User: What is the target?

Reply: It is a putative ArsR family transcriptional regulator from Rhodospirillales, possibly just one domain of it.

User: Here are the target and a 64-residue minibinder.

Target: MEYEPTDLFAVLADLTRLRCLTLLAKEPSLCVCHLVDAMREPQPKLSKHLGVLREMGLVADERKAQWVHYSLKTDLPAWVRAALDAAFEGTNKQQPYADDAKRLKARLSPSCDKAA

Starting binder: VDWRLLRDIAQYVYDYIDRQLRERRSSSDSDEEVRELRKALDALEDLIEYFQEQIEREEREEDN

Where do they meet?

Reply: The site is mostly helical and nonpolar, including target P5, F9, L12, A13, W79, A82, A83, A86 and A87. The binder's first helix lies along it, while the second covers target P5, T6 and F9. All structures and binding effects here are computed estimates, not measurements.

User: If L to Y at position 5 and Y to V at position 16 were the binder's only changes, would binding remain the same?

Reply: No, it is predicted to drop sharply. Binder L5 only grazes the target, but Y16 rests on target A78, W79 and A82. The variant has no reliable pose; valine may be too short to replace the ring.

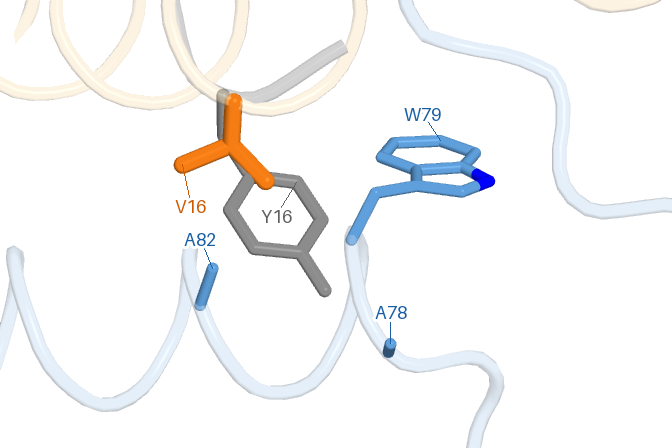
Y to V at position 16, overlaid on the earlier pose by target A78, W79 and A82, with the old side chain gray, the new orange and the target blue. Only one of the repeated predictions is pictured each time, with dashes for its possible hydrogen bonds; the text goes by what most predictions agree on, which may be fewer bonds.

User: Could L to F at position 5 with L to A at position 6 weaken the interaction?

Reply: Yes, the predicted loss is large, with no dependable pose. Binder L6 packs against target L12 and A13, which alanine may struggle to reach, though the bulkier F5 could also matter.

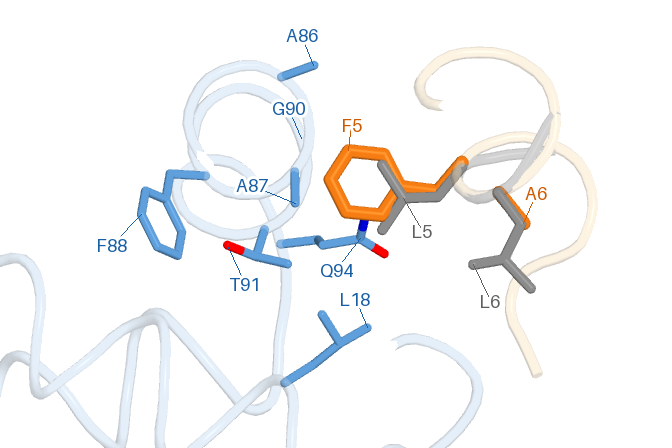
L to F at position 5 and L to A at position 6, overlaid on the earlier pose near target L18, A87 and G90.

User: How would you classify L to M at position 6 with I to V at position 9?

Reply: As strongly affinity-reducing in the prediction, which settles on no pose. Binder I9 sits among target F9, A83, A86 and A87. Both mutations preserve hydrophobicity, suggesting that shape matters too.

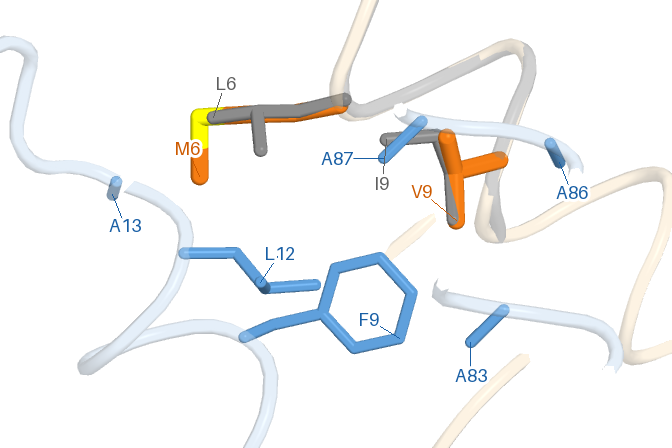
L to M at position 6 and I to V at position 9, overlaid on the earlier pose near target F9, L12 and A87.

User: Does I to N at position 9 with F to R at position 51 improve or worsen binding?

Reply: It is predicted to worsen it greatly, leaving the pose uncertain. Binder I9 and F51 both contact target F9, and polar or charged replacements probably suit that ring poorly.

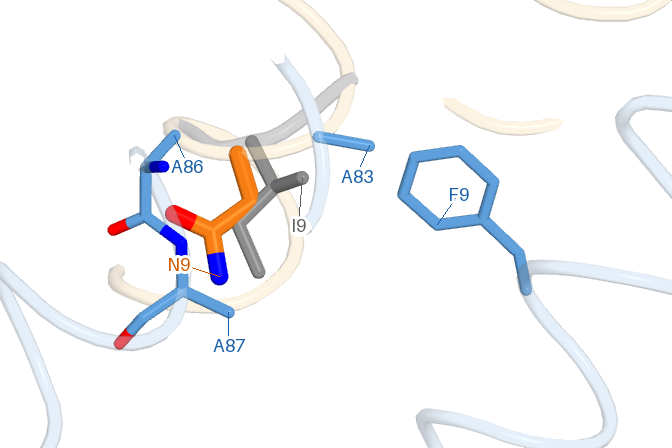
I to N at position 9, overlaid on the earlier pose by target F9, A83, A86 and A87.

User: With I to L at position 9 and L to M at position 44, would binding stay the same?

Reply: No, a steep fall is expected, without a trustworthy pose. Binder L44 covers target P5 and F9, so both mutations alter the packing around that phenylalanine. Either could be responsible.

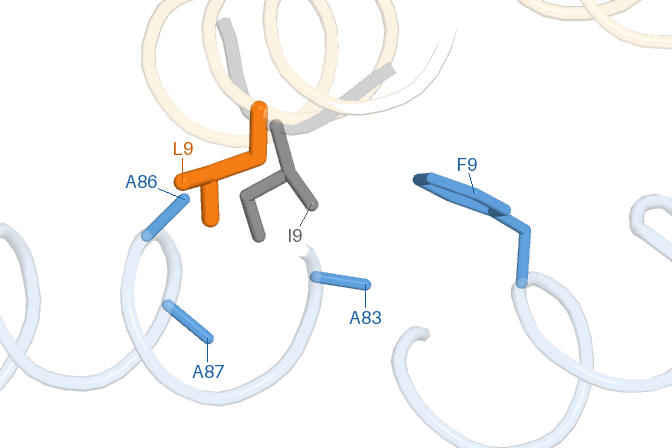
I to L at position 9, overlaid on the earlier pose by target F9, A83, A86 and A87.

User: Could D to F at position 8 with Y to F at position 16 weaken binding?

Reply: Unlikely; it is predicted to strengthen it, making this the best design so far. Binder D8 has no stable contact, whereas F8 packs against target A86. Binder F16 keeps tyrosine's partners, and L5 now settles against target G90. Broader nonpolar coverage may explain the gain, though neither mutation is tested alone. Both carry forward.

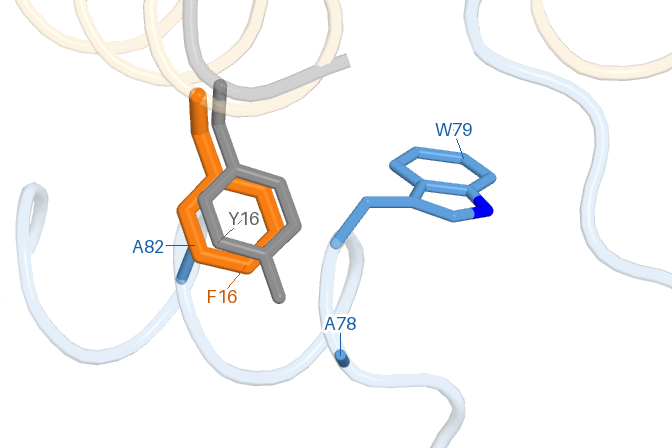
Y to F at position 16, beside target A78, W79 and A82.

User: Starting from that design, classify I to A at position 9 with I to R at position 17.

Reply: Strongly affinity-reducing, by prediction, with no credible pose. Alanine probably leaves a gap by target F9, while arginine puts charge where binder I17 meets target W79.

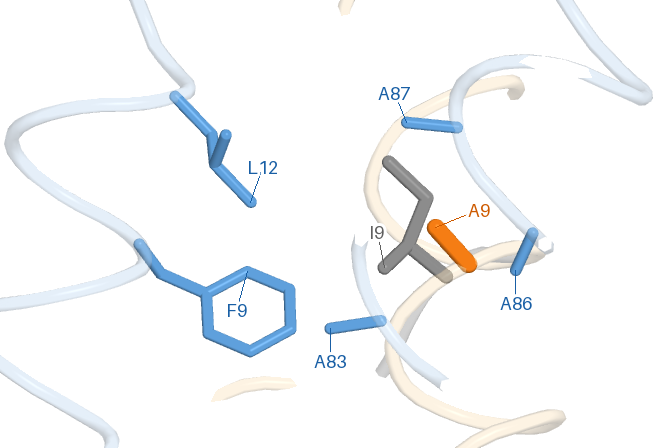
I to A at position 9, overlaid on the earlier pose near target F9, A83 and A87.

User: Is binding better or worse with F to M at position 8 and V to Y at position 13?

Reply: Much worse in the prediction, and the pose is unresolved. Binder V13 fits against target W79 and A83, where tyrosine may be too bulky. The ring covering target A86 also goes.

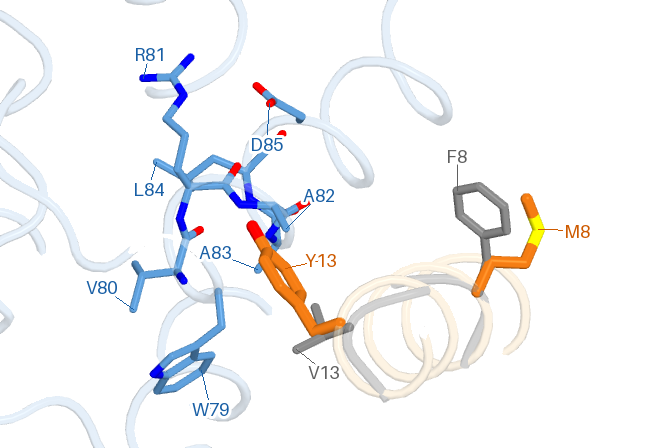
F to M at position 8 and V to Y at position 13, overlaid on the earlier pose near target W79 and A83.

User: If the only changes were L to F at position 6 and F to M at position 8, would binding hold?

Reply: No, predicted binding falls far below the best design so far. Binder F6 keeps target L12 and A13 and adds L18, but M8 loses hold of target A86. That loss may matter, or the ring at position 6 may fit awkwardly.

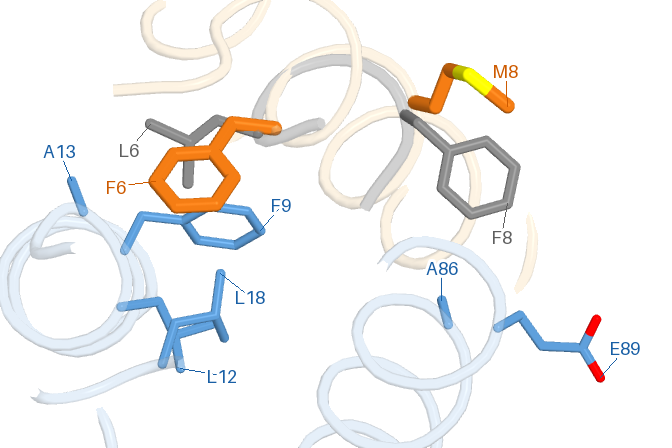
L to F at position 6 and F to M at position 8, near target L12, A13, L18 and A86.

User: Could F to Q at position 8 with F to A at position 16 weaken the interaction?

Reply: Yes, severely, according to the prediction, which yields no convincing pose. The binder gives up the rings over target A86 and W79, presumably burying less nonpolar surface.

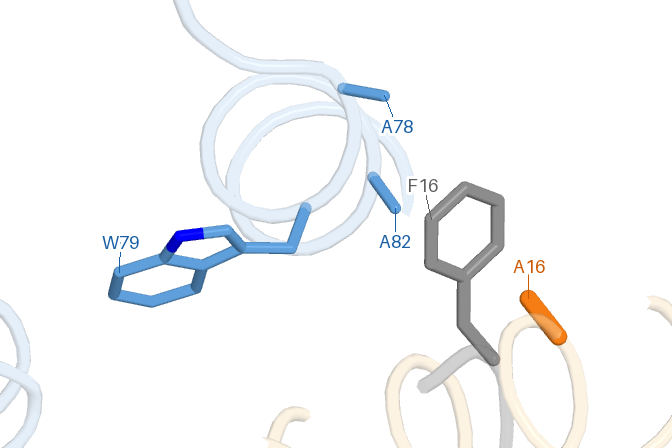
F to A at position 16, beside target A78, W79 and A82.

User: How would you class F to Q at position 16 with A to L at position 43?

Reply: As greatly reducing predicted affinity. Binder Q16 loses target A78 and W79 and only brushes A82. Binder L43 still meets target P5, but L44 no longer does. This fits a preference for a ring at position 16, without isolating it.

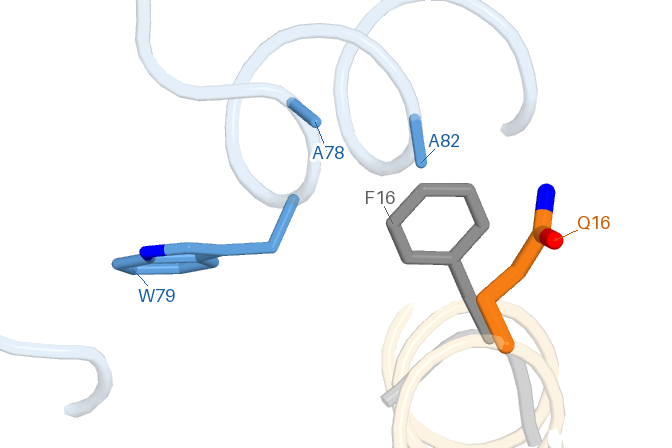
F to Q at position 16, beside target A78, W79 and A82.

User: Does D to N at position 2 with I to P at position 9 help or hurt?

Reply: It is expected to hurt badly, and no reliable pose emerges. Binder D2, in a loop, merely skims target Q94. Proline is the likelier cause, since it removes isoleucine's packing and tends to disrupt helices.

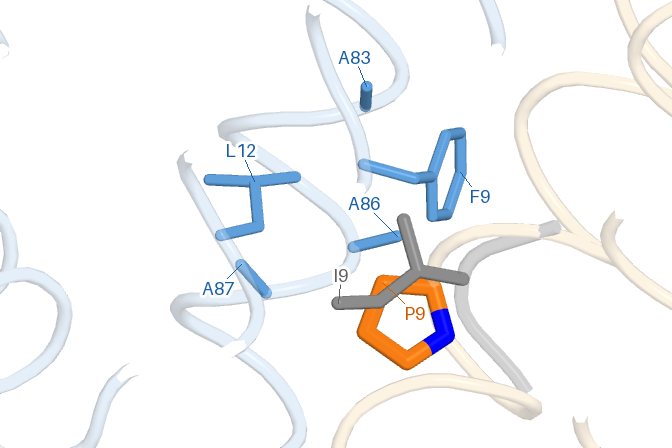
I to P at position 9, overlaid on the earlier pose near target F9, A83 and A87.

User: Would binding be unchanged by D to E at position 2 and Y to F at position 12?

Reply: No, a large decrease is predicted. Binder E2 still grazes target Q94, and F12 covers target A82 and A86 as tyrosine does. The contacts do not explain this result.

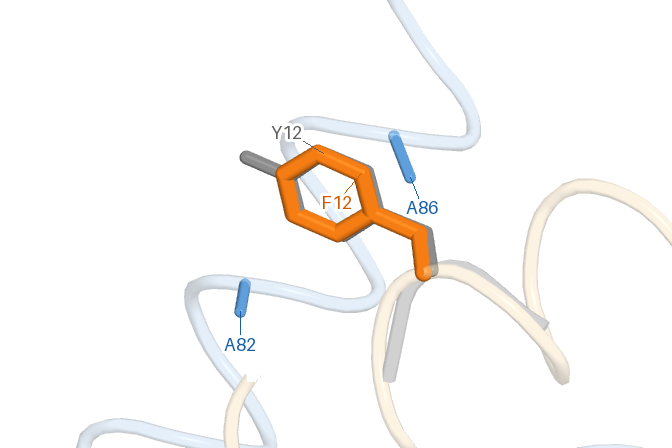
Y to F at position 12, beside target A82 and A86.

User: Could W to Y at position 3 with A to V at position 40 weaken binding?

Reply: Unlikely; predicted binding improves, and both mutations carry forward in the best design so far. Binder position 3 makes no lasting contact either way. Binder A40 only skims target P5, whereas V40 packs against both P5 and W79. Filling that space plausibly helps, even though binder L44 loses target P5.

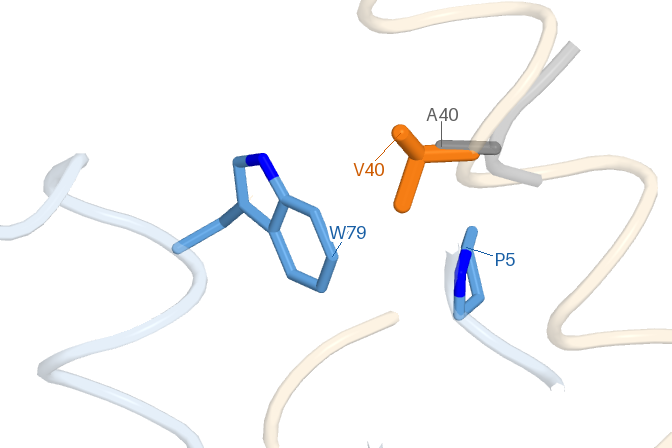
A to V at position 40, beside target P5 and W79.

User: Against that design, classify I to V at position 17 with K to R at position 39.

Reply: Roughly neutral in the prediction, so neither is kept. Binder R39 forms salt bridges with target E2 and E4, which lysine does not, while the shorter V17 nearly loses target W79. The effects may cancel, or both may be small.

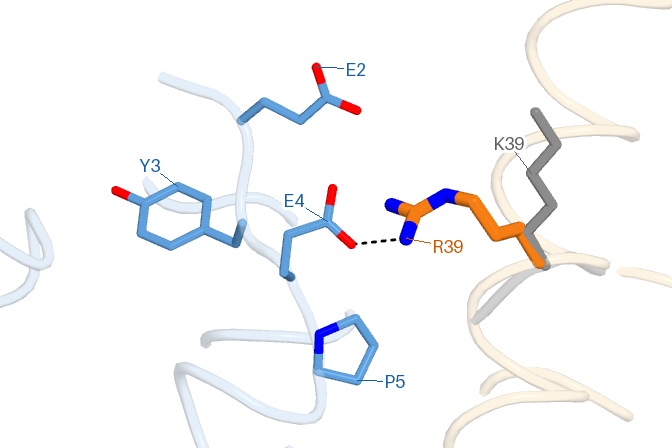
K to R at position 39, near target E2, E4 and P5.

User: Does F to G at position 8 with A to P at position 10 improve or worsen binding?

Reply: It worsens predicted binding greatly, with no secure pose. Binder F8 covers target A86 and A10 meets target F9. Glycine and proline may both destabilize the helix carrying those contacts.

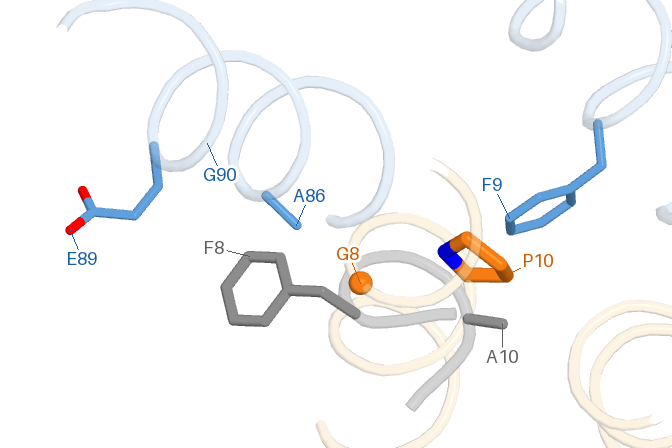
F to G at position 8 and A to P at position 10, overlaid on the earlier pose near target F9 and A86.

User: With V to P at position 1 and V to L at position 40, would binding remain the same?

Reply: Yes, approximately, in the prediction, so the best design so far stands. Binder P1 packs against target A13, which valine only brushes. Binder L40 keeps target P5 and W79, suggesting room for either side chain.

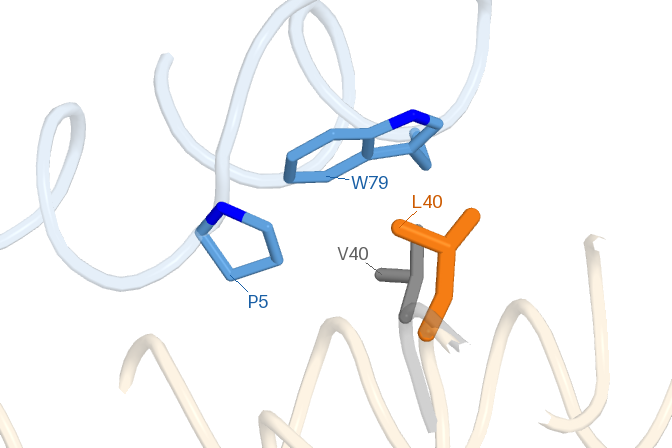
V to L at position 40, beside target P5 and W79.

User: Could A to M at position 43 with E to A at position 49 weaken the interaction?

Reply: Unlikely; it is predicted to stay similar, and neither is adopted. Binder M43 meets target P5 just as alanine does, and position 49 has no stable contact before or after.

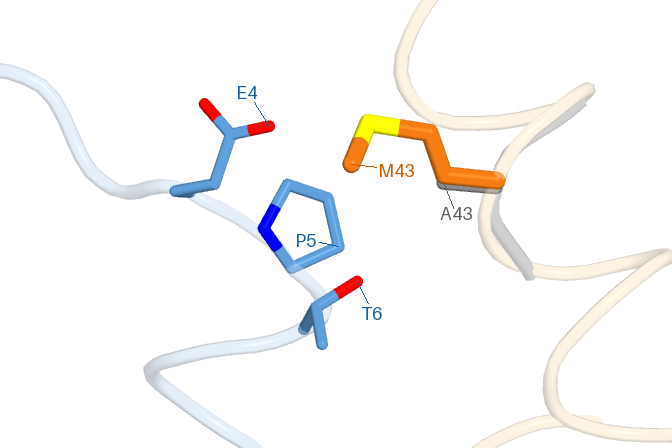
A to M at position 43, near target E4, P5 and T6.

User: Classify D to S at position 2 with L to Y at position 6.

Reply: Strongly affinity-reducing, as modelled. Binder S2 loses the faint contact with target Q94, and Y6 keeps target A13 but loses L12. Leucine's shape may suit this spot better.

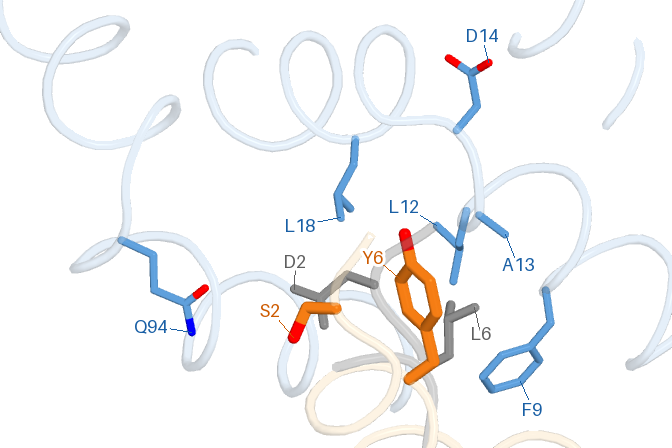
D to S at position 2 and L to Y at position 6, near target L12, A13 and Q94.

User: Which design is best overall?

Reply: The one with W to Y at position 3, D to F at position 8, Y to F at position 16 and A to V at position 40. Its predicted binding is far better than the start's, with a confidently modelled interface.

Final binder: VDYRLLRFIAQYVYDFIDRQLRERRSSSDSDEEVRELRKVLDALEDLIEYFQEQIEREEREEDN

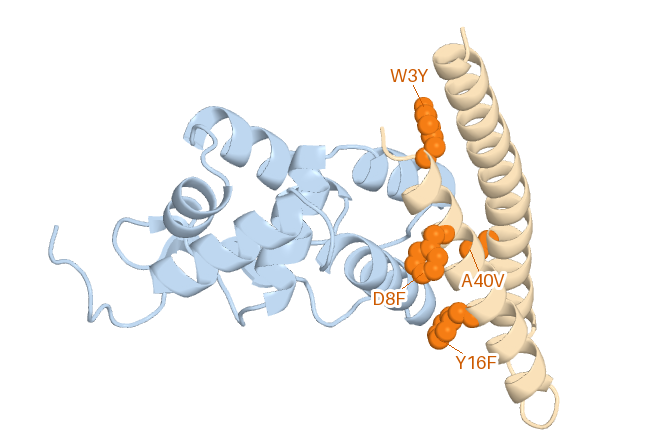
The final complex, with the target pale blue, the binder pale orange and side chains differing from the start as orange spheres.

User: What does this target want from a binder?

Reply: The predictions favor closely fitted nonpolar packing, though paired mutations leave individual roles uncertain. On the first helix, they favor binder L6 against target L12 and A13, I9 and A10 against target F9, and compact V13 with I17 against target W79. Aromatic F8, Y12 and F16 cover the alanine-rich target surface from A78 to A86.

On the second helix, valine or leucine at position 40 spans target P5 and W79, position 43 accepts alanine or methionine, and binder L44, L47 and F51 surround target F9.

The predictions argue against replacing binder L6, I9 or Y12, even conservatively, losing the rings at positions 8 and 16, putting polar groups into the packed surface, or placing proline or glycine within the first helix.